Engineer: The target is a PilT protein domain protein from Halobacteria: MILDSSYLFDVMDGNPNALEIGTQLTDNGEIQWLPTPVVAEVYYGVVYTNSEEERRIVQNALMGYPRVDITEEMARTASRLLAAADREHGGDSGVETNDAYIGAVAHELEEPVLTANPDDFEALGVDTETY

The starting minibinder is: SKTKVEIAEEALKGLIKNFKELVKILVESKDPKDSVAYQMREARVAQALGQIIAYINYLEKNQ

The two are predicted to dock like this:
């Protein structure tokens, strides 16, 4: 399972559906991959506010999730997925570059993206799970 | 390019380091054990441990 930032925000907010699916993944022995572009999205608010309390909360919340860095192969895949989505949608799919990186991790690892917002990942042709 | 197994091995090292830190935070907590704050620390330890077990099982199957 590839984690999107919307899922991590919902976990940190105590969303019961997000907490339940995380427990189910753990009980099933499924790896919950945290792509480094998602780390960037989650930490943006911490850095913008310059809050030590928020930094500690976010840092501790993310510690239990295994990281995956973006490889050159994943970066090239992100370009292919985004370009295909843009061509299919009149030149602008509305999909952001960071979602294309997350989708590329999912594509290369052959795993779905866990997200509250499946439309962008579906536009990339990546399987999704929602809650 | 890295295989799914190689990615998992690198992630496991970081996850073990984080697990040790989360356990330290829980053990050093002064919050009541029935508080939301303490329960969140427990959940974070459980999350990290569950992922370590999942990775060990994955690596054993894909040696």
């Amino acid at each position: 399972m590839i984690l999107d930032s919307s899922y991590l925000f919902d976990v940190m907010d105590g969303n019961p559906n997000a907490l339940e699916i995380g427990t189910q993944l753990t009980d099933n022995g499924e790896i919950q991959w945290l792509p480094t572009p998602v780390v960037a999205e989650v930490y943006y608010g911490v850095v913008y506010t310059n809050s030590e309390e928020e930094r500690r909360i976010v840092q501790n919340a993310l510690m239990g999730y295994p990281r995956v860095d973006i490889t050159e192969e994943m970066a090239r895949t992100a370009s292919r997925l985004l370009a295909a989505a843009d061509r299919e949608h009149g030149g602008d799919s509305g999909v952001e570059t960071n979602d294309a990186y997350i989708g590329a991790v999912a594509h290369e690892l052959e795993e779905p993206v866990l997200t509250a917002n499946p439309d962008d990942f579906e536009a990339l042709g990546v399987d999704t799970e929602t809650y | 390019s890295k295989t799914k197994v190689e990615i998992a091995e690198e992630a496991l090292k970081g996850l073990i380091k984080n697990f040790k830190e989360l356990v330290k935070i829980l053990v050093e907590s002064k919050d009541p054990k029935d508080s939301v704050a303490y329960q969140m620390r427990e959940a974070r330890v459980a999350q990290a441990l569950g992922q370590i077990i999942a990775y060990i099982n994955y690596l054993e199957k894909n040696q």

All structures and binding outcomes here are computer predictions, not measurements.

The first trial is I7F, where the binder's Ile7 rests against target Val68. Does the variant gain or lose affinity?

Analyst: It gains a great deal of predicted affinity and becomes the best design so far. Phe7 reaches target Trp33, Val68, Thr71, Met74 and Leu109. The ring probably fills a mostly nonpolar pocket that isoleucine cannot span.

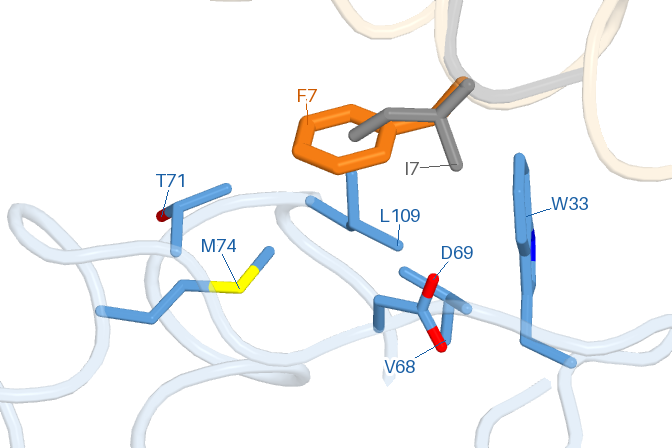
I7F, old side chain gray and new orange, with target Trp33, Val68, Met74 and Leu109 in blue. In every panel, a dashed line is a polar contact in that particular model; the text goes by what most predictions agree on, which may be fewer bonds.

Engineer: Binder Leu22 touches target Met63, and binder Ala54 meets target Gly29 and Ile31. L22T with A54Y would impair recognition. True?

Analyst: True, predicted recognition suffers badly, and no reliable binding arrangement emerges. Threonine may shed nonpolar contact, or tyrosine may crowd the target's loop.

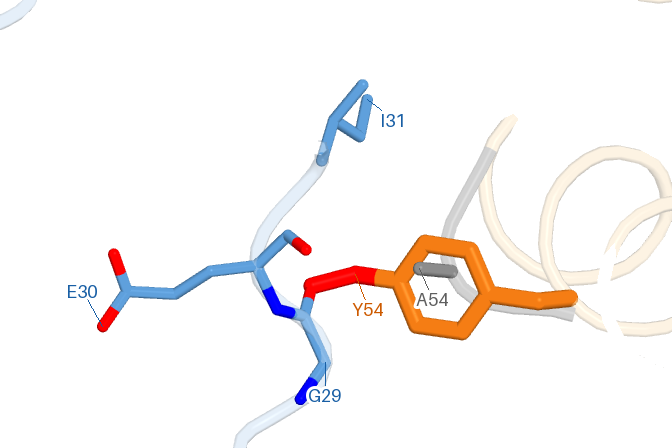
A54Y beside target Gly29, Glu30 and Ile31.

Engineer: Consider G50S, at a glycine that grazes target Thr26. Does it raise, lower or preserve binding?

Analyst: It lowers predicted binding. Serine also just grazes Thr26, while binder Ala54 loses touch with target Gly29. These small shifts leave the cause unclear.

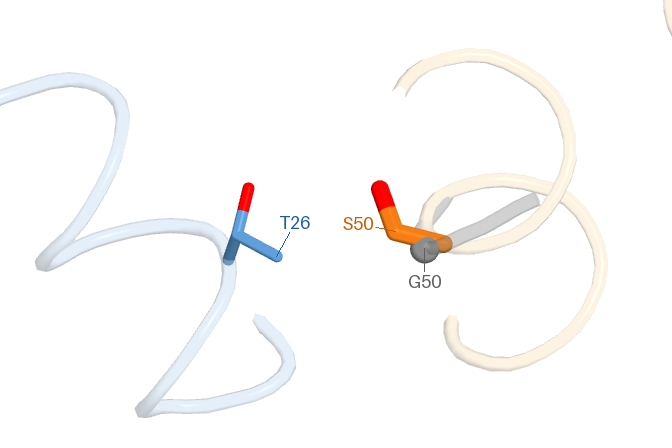
G50S near target Thr26.

Engineer: Binder Lys4 touches target Trp33, Leu109 and Glu111, with a hydrogen bond to Leu109's backbone and a salt bridge to Glu111. Binder Asn18 lies against target Met63 and hydrogen-bonds to its backbone. Does K4H with N18H gain or lose affinity?

Analyst: It loses predicted affinity heavily, leaving no dependable complex. Histidine probably reproduces neither lysine's reach and charge nor asparagine's geometry, though either replacement could be responsible.

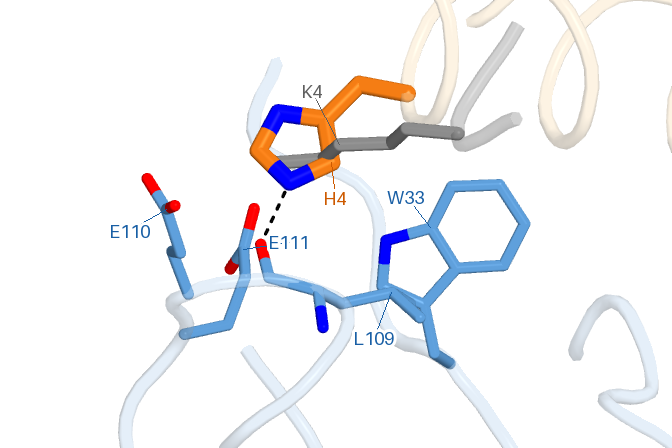
K4H with target Trp33, Leu109 and Glu111.

Engineer: Binder Ala8 skims target Trp33, and binder Arg44 leans on target Asn60. Would A8W with R44L impair recognition?

Analyst: Yes, severely, in the prediction. Trp8 finds no stable partner, Leu44 meets target Asn60 and Ala61, and binder Lys4 lets go of target Trp33 and Leu109. The bulky tryptophan may displace that lysine, but its effect isn't isolated.

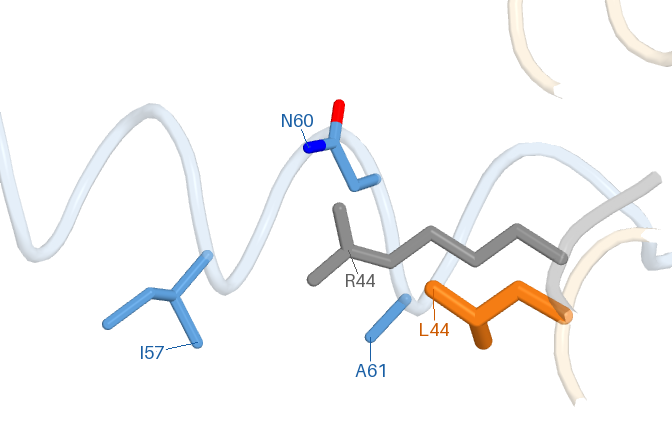
R44L beside target Ile57, Asn60 and Ala61.

Engineer: Take R44N with G50S, where the arginine contacts target Asn60 and the glycine brushes target Thr26. Does binding rise, fall or hold?

Analyst: Predicted binding rises, and both replacements join Phe7 in the best design so far. Asn44 only skims target Asn60, Ala61 and Gly64, and Ser50 still brushes Thr26. Since G50S alone hurts, the benefit appears to come from R44N. A compact, neutral, polar side chain may sit more easily beside this target helix.

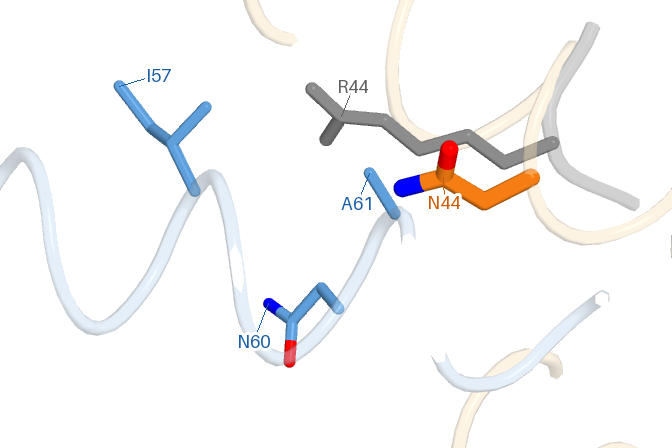
R44N beside target Ile57, Asn60 and Ala61.

Engineer: N18V replaces the asparagine that touches target Met63 and bonds to its backbone. Is affinity gained or lost?

Analyst: Much of the predicted affinity is lost, and the binder's placement becomes uncertain. Valine's side chain cannot donate a hydrogen bond, which suggests that this backbone link is an anchor.

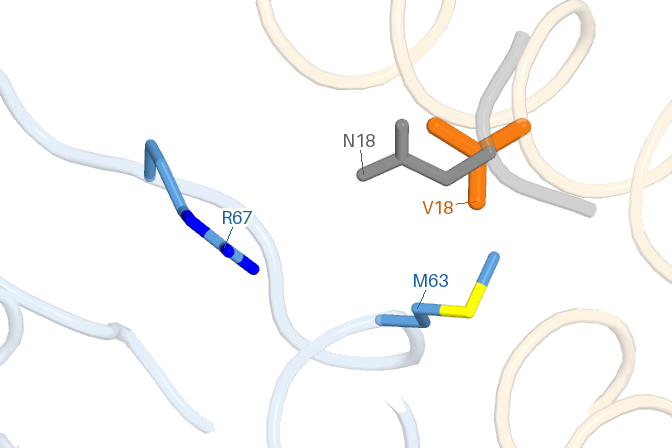
N18V with target Met63 and Arg67.

Engineer: Binder Leu15 covers target Gly64 and Pro66, and binder Ala48 just reaches that glycine. L15M with A48Y would impair recognition. True?

Analyst: True, modelled recognition is far poorer, with no trustworthy bound structure. Both positions face the same target loop, where there may be little room for tyrosine or a longer methionine.

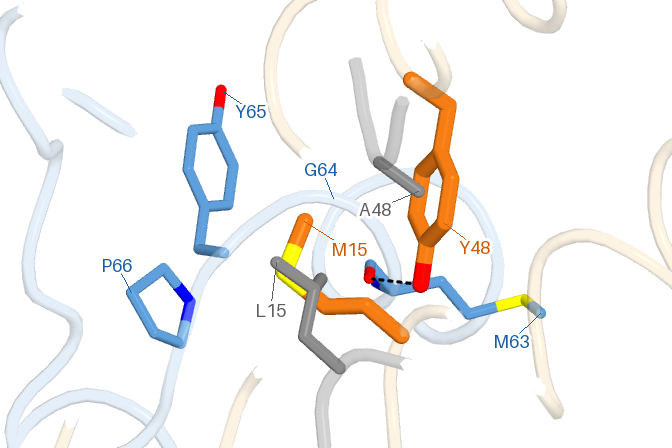
L15M and A48Y around target Gly64, Tyr65 and Pro66.

Engineer: Consider L22M with N44R. Binder Leu22 now contacts target Asn60 and Met63, while binder Asn44 skims target Asn60, Ala61 and Gly64. Is binding raised, lowered or preserved?

Analyst: Computed binding is sharply lowered. Met22 meets target Met63 and Gly64, and Arg44 meets target Asn60 and Ala61. Binder Gln47 loses its hydrogen bonds to target Gln32 and the Gly64 backbone, and binder Arg41 approaches target Arg56. Lost bonds and charge repulsion plausibly both contribute.

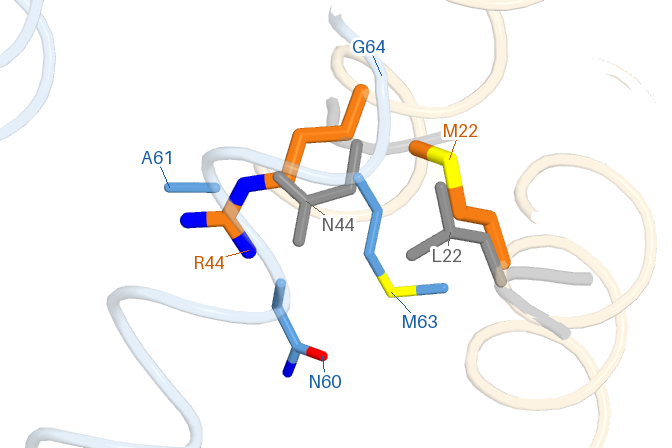
L22M and N44R with target Asn60, Ala61, Met63 and Gly64.

Engineer: Binder Ala11 lightly touches target Trp33, Pro66 and Arg67, and binder Leu22 sits against target Asn60 and Met63. Does A11D with L22S gain or lose affinity?

Analyst: It is predicted to lose a lot, and no clear binding mode remains. Aspartate may put charge against nonpolar rings, while serine probably covers too little of Met63.

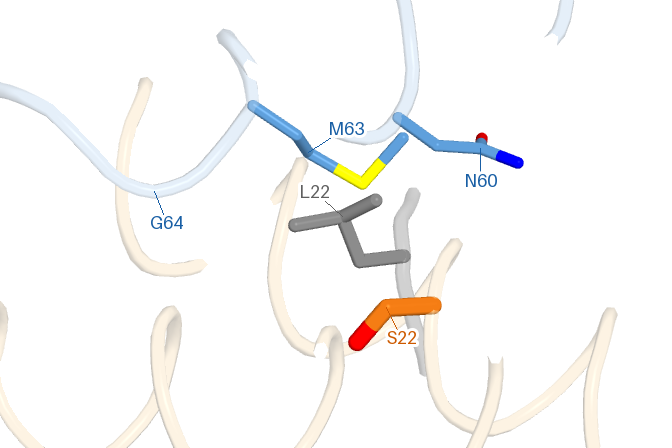
L22S near target Asn60, Met63 and Gly64.

Engineer: L15K replaces the leucine over target Gly64 and Pro66. Would it impair recognition?

Analyst: Yes, expected recognition drops steeply, and the binder cannot be placed reliably. Burying lysine's charge against this loop is probably costly.

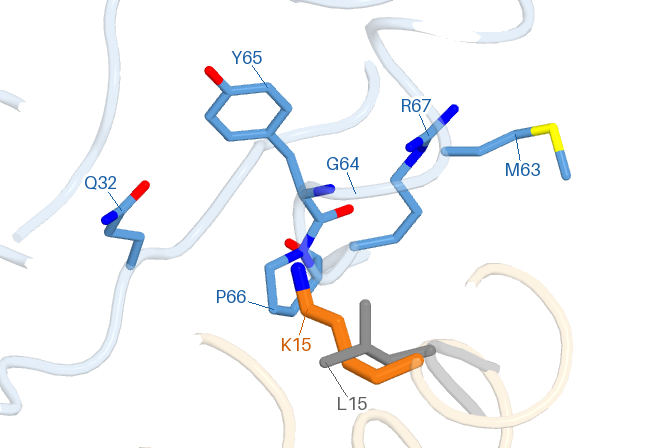
L15K, overlaid on the earlier design's pose, with target Gly64, Tyr65 and Pro66.

Engineer: Take N18K with I25E. The asparagine bonds to target Met63's backbone, and the isoleucine grazes target Asn60. Does binding rise, fall or hold?

Analyst: Predicted binding falls a long way, with no convincing complex. Losing the asparagine's bond could explain it, as with N18V, though the glutamate may contribute.

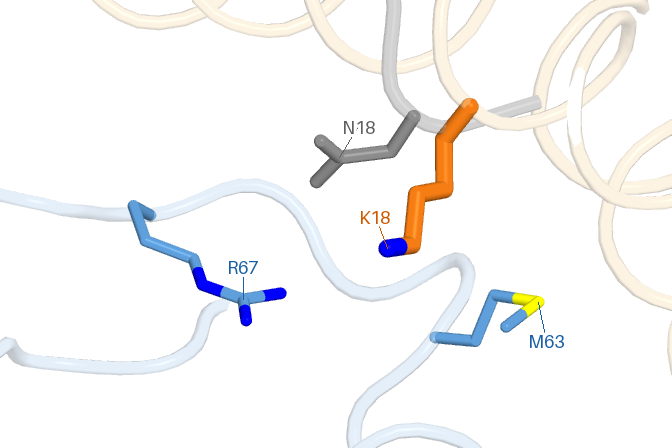
N18K with target Met63 and Arg67.

Engineer: K4Q replaces the lysine that contacts target Trp33 and Leu109 and pairs with target Glu111. Is affinity gained or lost?

Analyst: Lost, by a wide predicted margin. Gln4 keeps the hydrogen bond to Leu109's backbone but gives up the salt bridge and the surrounding packing. Binder Gln47 also loses its bond to target Gly64. Lysine's charge and long stem both seem useful.

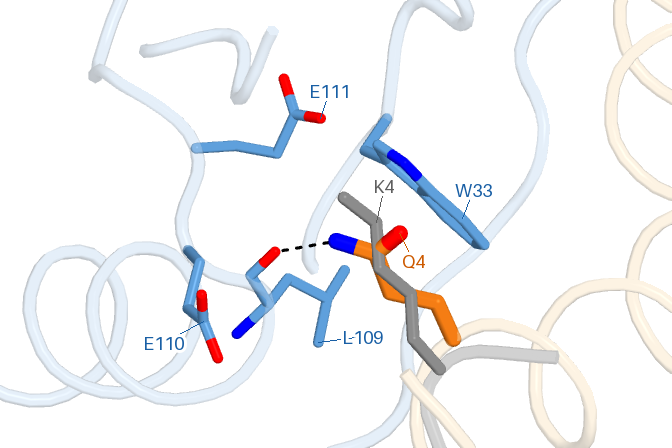
K4Q beside target Trp33, Leu109 and Glu111.

Engineer: Binder Leu15 meets target Gly64 and Pro66, and binder Leu22 meets target Asn60 and Met63. L15R with L22I would impair recognition. True?

Analyst: True, the predicted damage is large, and the bound arrangement is unresolved. As with L15K, buried charge is a likely cause, but isoleucine's part is unknown.

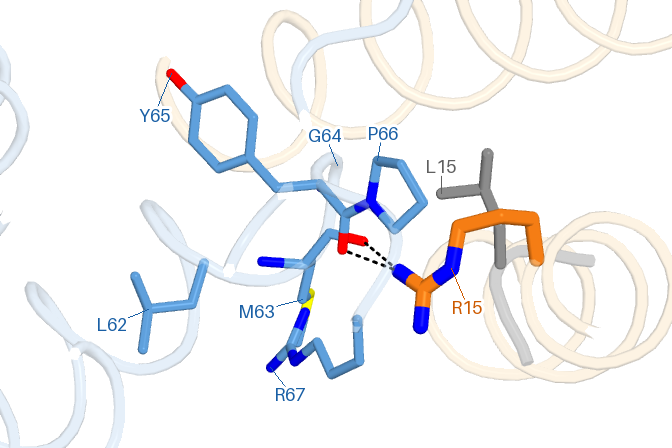
L15R along the target stretch from Leu62 to Arg67.

Engineer: Consider A11L, at the alanine that brushes target Trp33, Pro66 and Arg67. Does it raise, lower or preserve binding?

Analyst: It lowers modelled binding. Leu11 settles against Trp33 and Pro66, but binder Lys4 loses its hold on target Trp33 and Leu109, backbone bond included. The added bulk seems to cost more nearby than it earns locally.

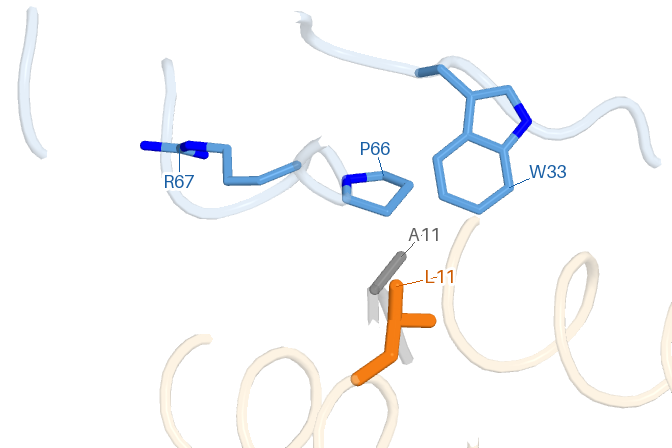
A11L with target Trp33, Pro66 and Arg67.

Engineer: Binder Asn18 bonds to target Met63's backbone, while binder Val36 has no consistent target contact. Does N18K with V36E gain or lose affinity?

Analyst: It loses much of its computed affinity, and no credible complex forms. Given Val36's lack of contact, the missing asparagine is the likelier cause.

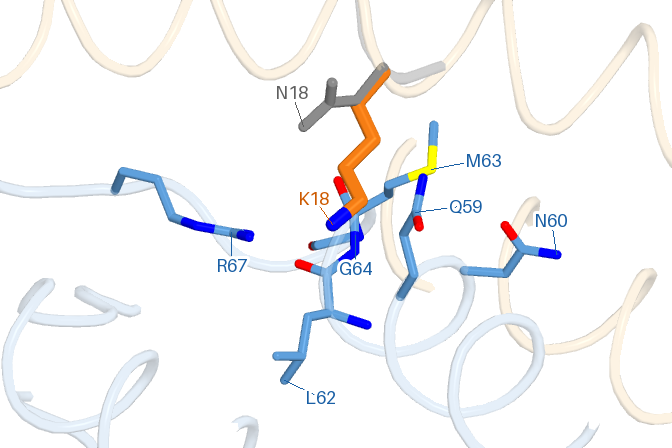
N18K, overlaid on the earlier design's pose, near target Asn60, Met63 and Arg67.

Engineer: Binder Leu15 covers target Gly64 and Pro66. Binder Tyr55 touches target Ile31, Trp33 and Pro66 and hydrogen-bonds to target Gln32's backbone. Would L15I with Y55I impair recognition?

Analyst: No, predicted recognition improves, making this the best design so far. Ile15 lies against target Gly64 and Tyr65. Ile55 keeps Ile31 and Pro66 without the hydrogen bond, and binder Ala11 now rests on target Trp33. The branched nonpolar side chains may seat the helices better, but neither replacement can be credited alone.

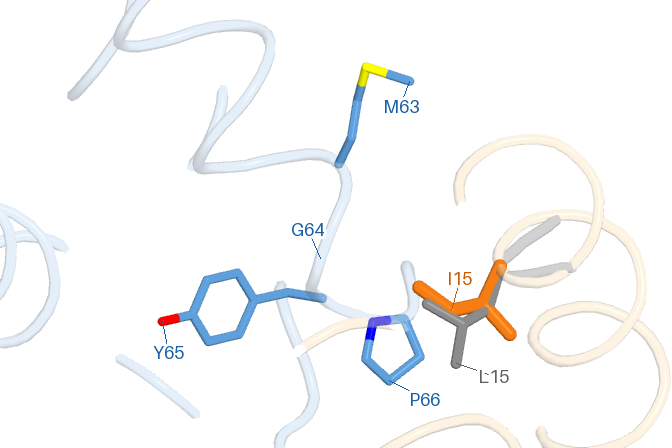
L15I with target Met63, Gly64, Tyr65 and Pro66.

Engineer: Which design ranks highest overall?

Analyst: The one carrying I7F, L15I, R44N, G50S and Y55I, predicted to bind far better than the start: SKTKVEFAEEALKGIIKNFKELVKILVESKDPKDSVAYQMREANVAQALSQIIAIINYLEKNQ

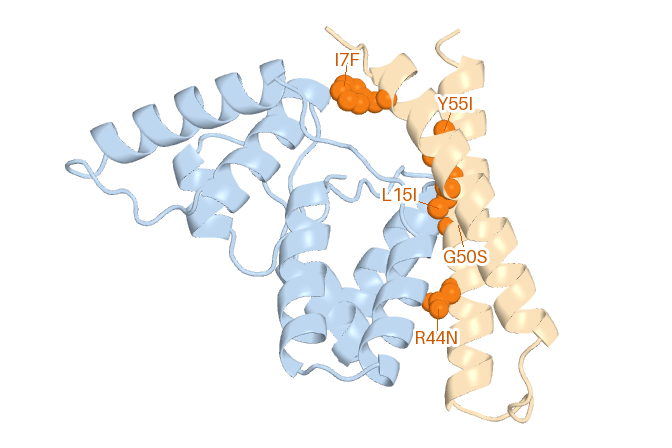
The final complex, target pale blue and binder pale orange, with side chains that differ from the start as orange spheres.

Engineer: What does this target want from a binder?

Analyst: The predictions favor phenylalanine at binder position 7, in the pocket around target Trp33, Val68 and Met74. They favor lysine at 4 to pair with target Glu111, asparagine at 18 to bond to target Met63's backbone, and a branched nonpolar residue at 15 over target Gly64. Leucine at 22 and isoleucine at 55 also look suitable, though that evidence comes only from paired replacements.

On the binder's second helix, Gln47 and Gln51, never varied, hydrogen-bond to the target loop around Gln32, and asparagine is preferred to arginine at 44. The predictions disfavor positive charge at 15, extra bulk at 11, and replacements that loosen binder Lys4 or remove Asn18.